A nanobody against a Bacteroidota plasmid stabilization protein

The target was a plasmid stabilization protein from Bacteroidota: MVSRKIVIKQTVAESIAEVSWYLESEGLPATAEKFADDVYDFIERLGDNRKRYKTCREPQRTLMGYKCISYKKKYTIVFIELDAEIIICEFIPSKMIHW

The starting nanobody, numbered sequentially along its chain, was: EVQLVESGGRLVRTGGSLRLSCAASGLTVIDNTISWFRQAPGKEREVVADILANKNIVWHADFVKGRFTISRDNAKNTVYLQMNSLKPEDTAVYYCARGSPYPIGRADHWGQGTQVTVSS

Nothing was measured in the laboratory; all structures and effects on binding were computed predictions.

The first design carried N56Y, in the nanobody's CDR2 loop, and the modelled interaction became much weaker. Asn56 had rested against the target's Lys5 while its backbone hydrogen-bonded to Ile6 and Glu44. Tyrosine kept the backbone bonds but lost Lys5. Elsewhere, contacts with the target's Ala13, Glu14 and Ala17 disappeared, although one with Trp21 formed. The starting sequence remained the working design.

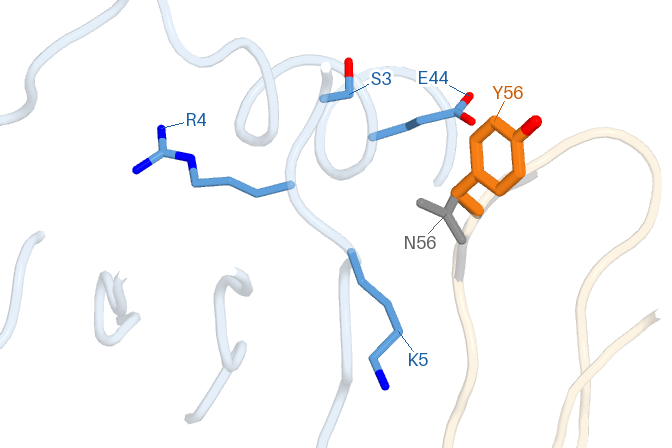
N56Y, with the old side chain in gray, the new one in orange, and target residues Ser3, Arg4, Lys5 and Glu44 in blue. These views use one predicted model apiece and draw its polar contacts as dashes; the discussion ignores those that don't recur across predictions.

L52Y, also in CDR2, weakened the modelled interaction. Leu52 had lain against Tyr40 on a target helix. Tyrosine kept that contact and added a hydrogen bond to Tyr40, while the binder's Ile104 parted from the target's Ala17. An added hydrogen bond was thus no guarantee of a net gain.

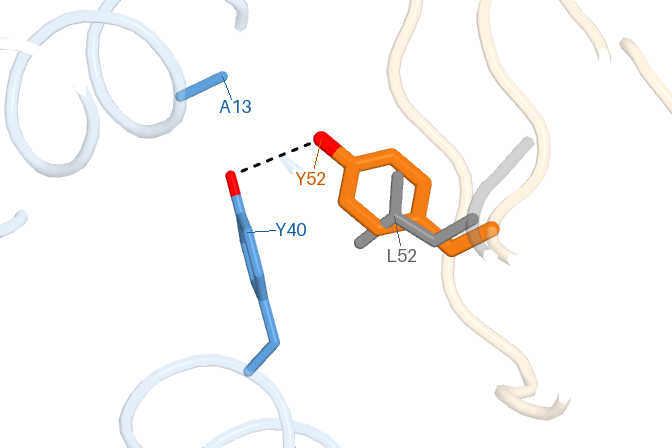
L52Y beside target residues Ala13 and Tyr40.

With N56W, the modelled interaction was much weaker. Tryptophan preserved the backbone bonds, touched the target's Lys5 and reached Arg4, but the binder's Tyr102 lost its hydrogen bond to the backbone of target Glu33. As with N56Y, the target's Ala13 and Glu14 lost contacts and Trp21 gained one, suggesting that a bulky ring here shifted how the nanobody sat.

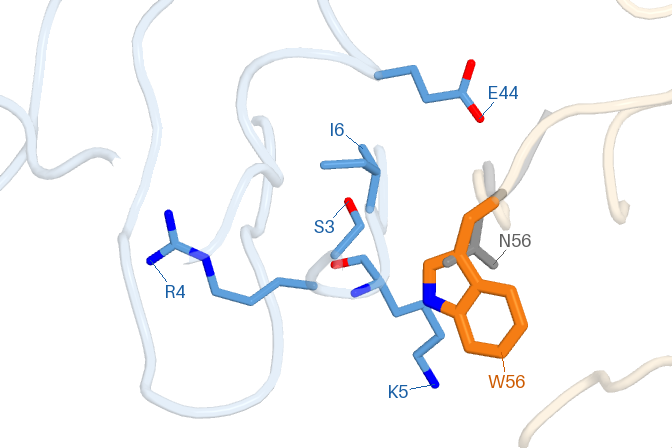
N56W with target residues Arg4, Lys5, Ile6 and Glu44.

The CDR2 edit W59M made the modelled interaction stronger. Tryptophan had touched the target's Ile8, Gln10 and Ala13, where a strand led into a helix. Methionine kept Ile8 and Gln10, and the binder's framework residue Asp62 gained a hydrogen bond to the Gln10 backbone. The slimmer, flexible side chain may have let this region settle more comfortably. W59M entered the working design.

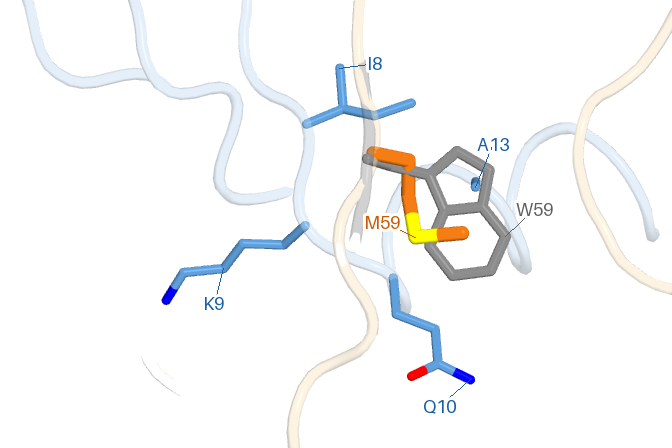
W59M with target residues Ile8, Lys9, Gln10 and Ala13.

P101R, in CDR3, strengthened the modelled interaction. Proline had simply touched the target's Glu33, whereas arginine kept that contact and formed salt bridges with Glu33 and Asp37. These acidic residues lay about a helical turn apart, within reach of one long, positively charged side chain, and that pairing probably explained the gain. The working design now carried W59M and P101R.

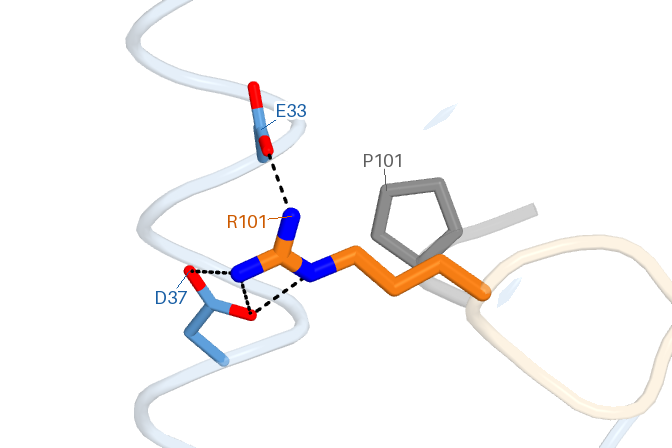
P101R beside target residues Glu33 and Asp37.

The modelled interaction grew weaker with L52K. Lysine still lay against the target's Tyr40, but in CDR3, Pro103 lost touch with that ring and Ile104 with the target's Trp21. Together with L52Y, this suggested that a compact, nonpolar side chain suited position 52 better than a longer one with a polar tip.

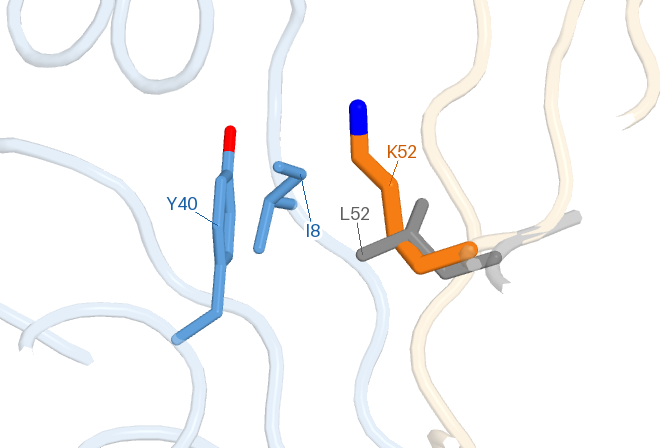
L52K with target residues Ile8 and Tyr40.

M59W restored the original tryptophan, now alongside Arg101, and left the modelled interaction much weaker. The ring regained the target's Ala13, while the binder's Ile104 separated from target Trp21. Methionine was therefore preferred both with and without Arg101, even though tryptophan reached further across the target, and it stayed in the working design.

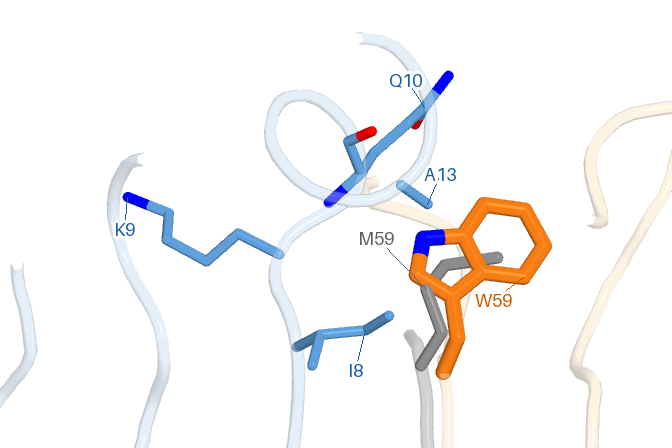
M59W with target residues Ile8, Lys9, Gln10 and Ala13.

After K55R, in CDR2, the modelled interaction was essentially unchanged. Lys55 had formed a salt bridge with the target's Asp41 and lain along Tyr40 and Glu44. Arginine did the same and also bridged to Asp37. That acid already had a partner in the binder's Arg101, which may have limited the benefit. Lysine was retained.

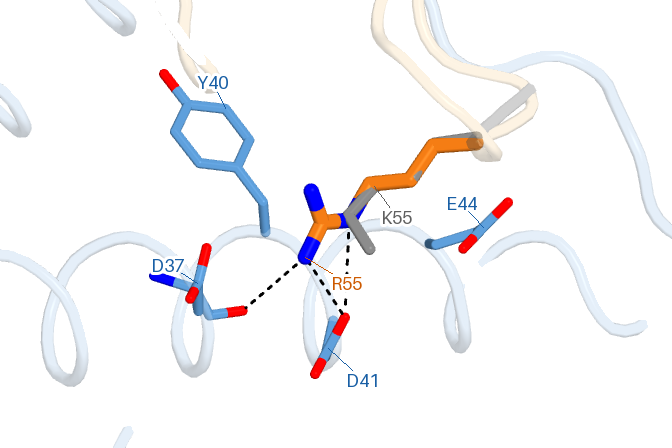
K55R among target residues Asp37, Tyr40, Asp41 and Glu44.

I57P, in CDR2, greatly weakened the modelled interaction. Ile57 had nestled between Ile6 and Ile8 of the target's strand and Tyr40 and Glu44 of its helix. The proline design could not be placed reliably on the target, so its contacts were unknown. Proline may have both underfilled this site and distorted the backbone pairing on either side.

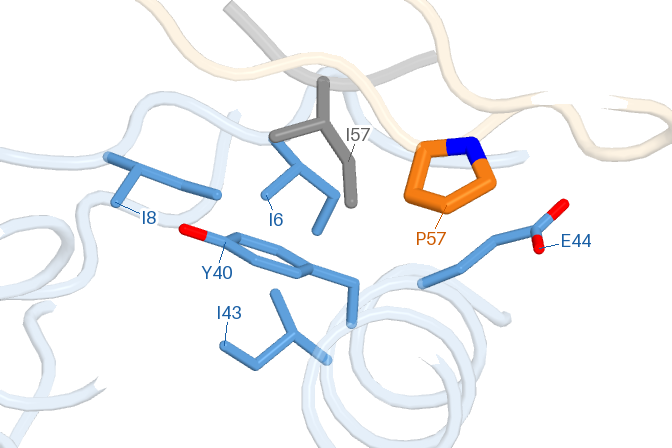
I57P with target residues Ile6, Ile8, Tyr40, Ile43 and Glu44.

The design with I57Y also gave a much weaker modelled interaction. Again no dependable arrangement of the complex emerged. Tyrosine lacks proline's backbone restrictions, so the shared result suggested that the site between the target's strand and helix depended on the size and aliphatic shape of isoleucine.

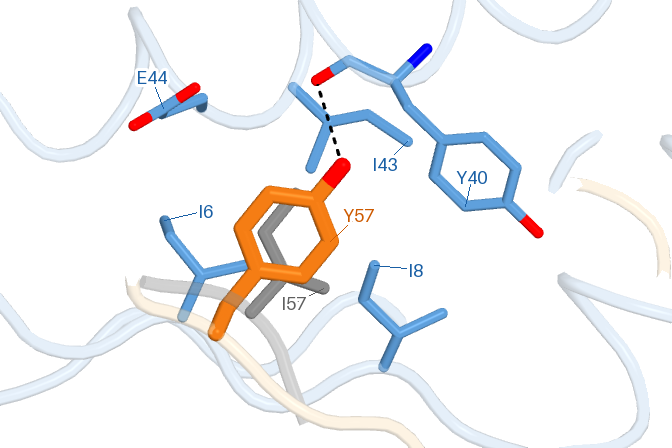
I57Y with target residues Ile6, Ile8, Tyr40, Ile43 and Glu44.

One residue along, V58W made the modelled interaction far weaker. Val58 had touched the target's Val7 while its backbone paired with those of Ile6 and Ile8, as in a β-sheet. Tryptophan kept the pairing but exchanged Val7 for Lys5, which lost its contact with the binder's Asn56. The large ring appeared to disrupt the side-chain fit along the paired strands.

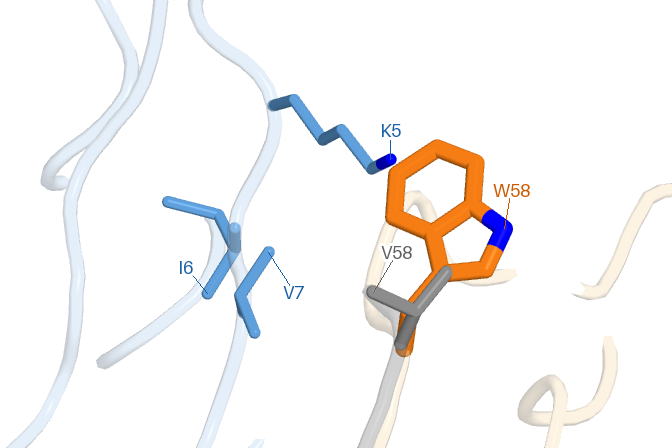
V58W beside target residues Lys5, Ile6 and Val7.

N56Q lengthened the side chain by a methylene group, and the modelled interaction weakened. The backbone bonds to the target's Ile6 and Glu44 survived, but contact with Lys5 was lost, as was that between the binder's Ile104 and target Trp21. Every replacement tried here was larger than asparagine and fared worse, pointing to a preference for a short side chain.

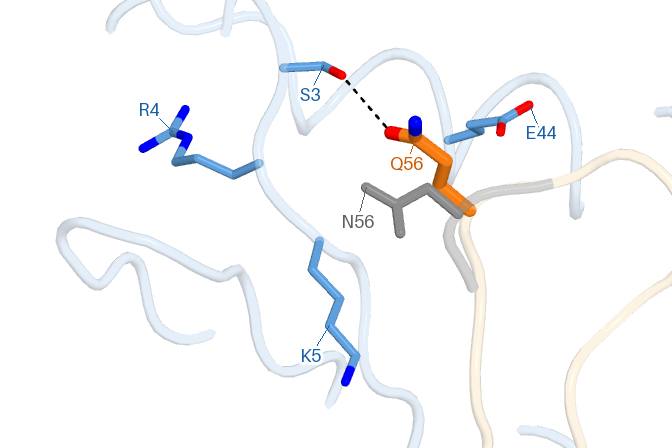
N56Q with target residues Ser3, Arg4, Lys5 and Glu44.

The CDR3 edit P103M left the modelled interaction about as strong as before. Proline had touched the target's Ala13 and Tyr40; methionine kept Tyr40 and reached Ile8 instead, while the binder's Lys55 added close contact with target Asp41. Trading one nonpolar contact for another seemed an even exchange, and proline stayed.

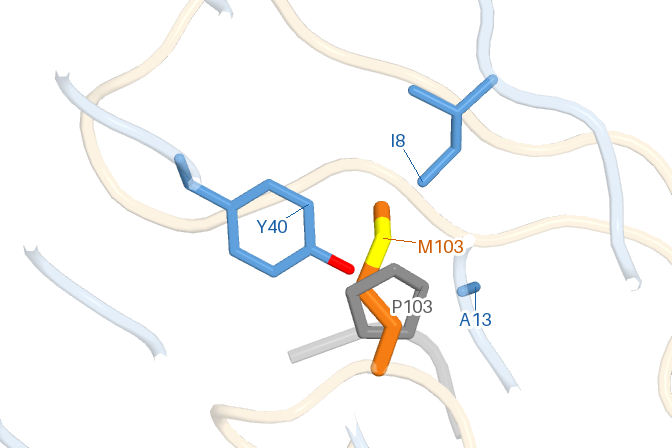
P103M among target residues Ile8, Ala13 and Tyr40.

A weaker modelled interaction followed M59L. Leucine touched the target's Gln10 but, unlike methionine, missed Ile8. The binder also lost the backbone hydrogen bond from its Asp62 to target Gln10, and its Pro103 left target Tyr40. With both leucine and tryptophan disfavored, methionine's unbranched reach probably mattered more than hydrophobicity alone.

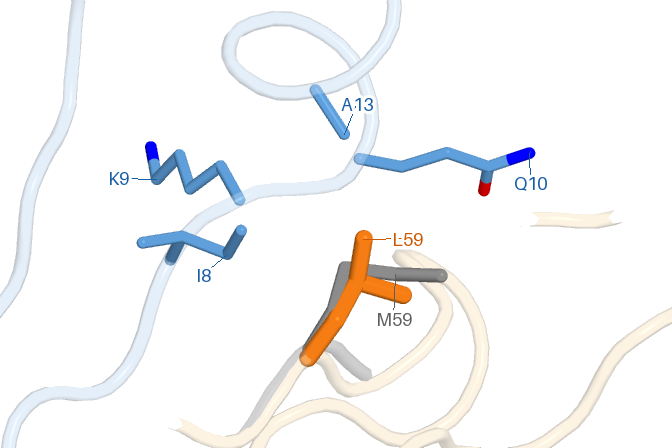
M59L with target residues Ile8, Lys9, Gln10 and Ala13.

R106I, in CDR3, made no appreciable difference to the modelled interaction. Although Arg106 had formed a salt bridge with the target's Glu24 in the starting complex, it only grazed Trp21 in the working design. Isoleucine found no lasting partner, so apparently little was lost or gained. The edit was not carried forward.

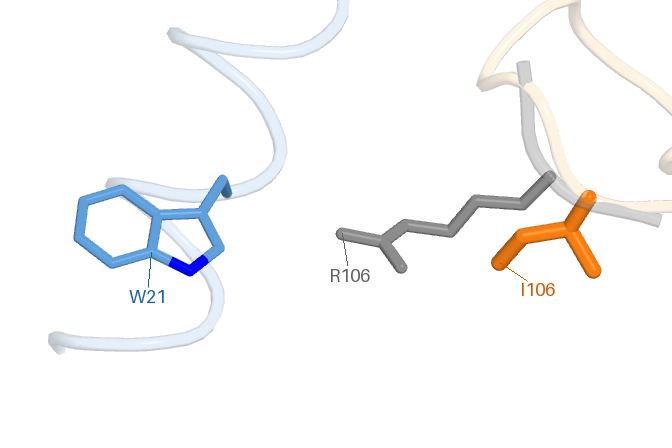
R106I with target residue Trp21.

With K55N, the modelled interaction became weaker. The short, neutral asparagine still touched the target's Glu44 but gave up Tyr40 and the salt bridge to Asp41. The neighboring binder residue Asn56 lost its hold on target Lys5 and Glu44, among other shifts. Since arginine had been tolerated, position 55 seemed to need length, positive charge or both.

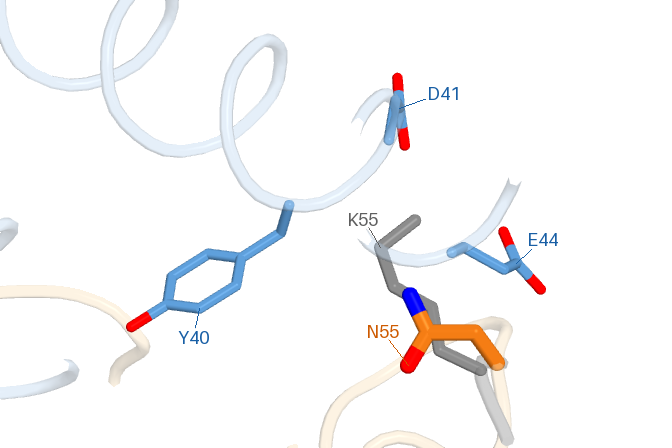
K55N beside target residues Tyr40, Asp41 and Glu44.

The modelled interaction held roughly steady with Y102M, in CDR3. Tyr102 had lain against the target's Ala36, Asp37 and Tyr40, with a hydrogen bond to Asp37. Methionine kept Ala36 and met Ala17, Ser20 and Trp21, while the binder's Ile104 lost Trp21. The new contacts plausibly offset those surrendered, and tyrosine was kept.

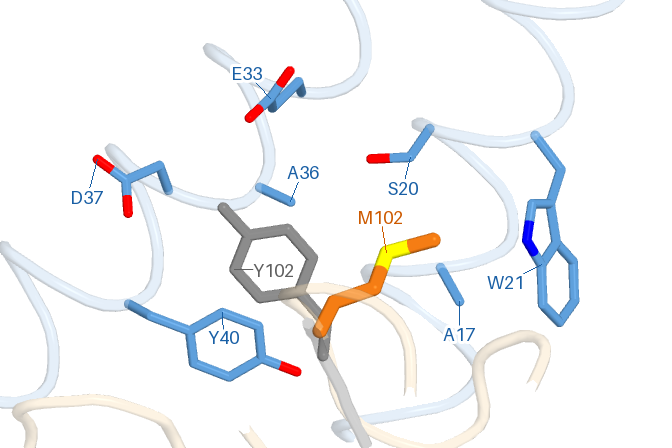
Y102M with target residues Ala17, Ser20, Trp21, Ala36, Asp37 and Tyr40.

The best design overall combined W59M and P101R, with a confidently predicted interface and a much stronger modelled interaction than the starting nanobody. Its sequence was: EVQLVESGGRLVRTGGSLRLSCAASGLTVIDNTISWFRQAPGKEREVVADILANKNIVMHADFVKGRFTISRDNAKNTVYLQMNSLKPEDTAVYYCARGSRYPIGRADHWGQGTQVTVSS

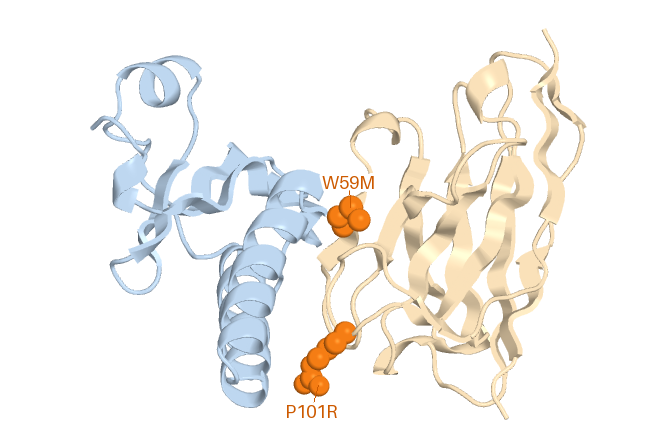
The whole final complex, with the target in pale blue, the binder in pale orange, and the binder's Met59 and Arg101 side chains as orange spheres.

The predictions favored a binder whose CDR2 backbone paired with the target's strand at Ile6 and Ile8 and carried closely fitting side chains. These were a short Asn56 beside target Lys5, an aliphatic Ile57 between strand and helix, a small Val58 against target Val7, and a flexible Met59 reaching target Ile8 and Gln10. Along the target's acidic helix, they favored long, positive side chains, with Arg101 facing Glu33 and Asp37 and lysine or arginine at binder position 55 facing Asp41, together with the nonpolar Leu52 against target Tyr40. Binder positions 102, 103 and 106 each tolerated the nonpolar replacement tried, without benefit.

The predictions disfavored aromatic rings at binder positions 52 and 56 to 59, as well as lysine at 52, a short neutral residue at 55, a longer amide at 56, proline at 57 and leucine at 59. Near the paired strands, modelled binding appeared to depend more on the fit of each side chain than on how much of the target it could reach.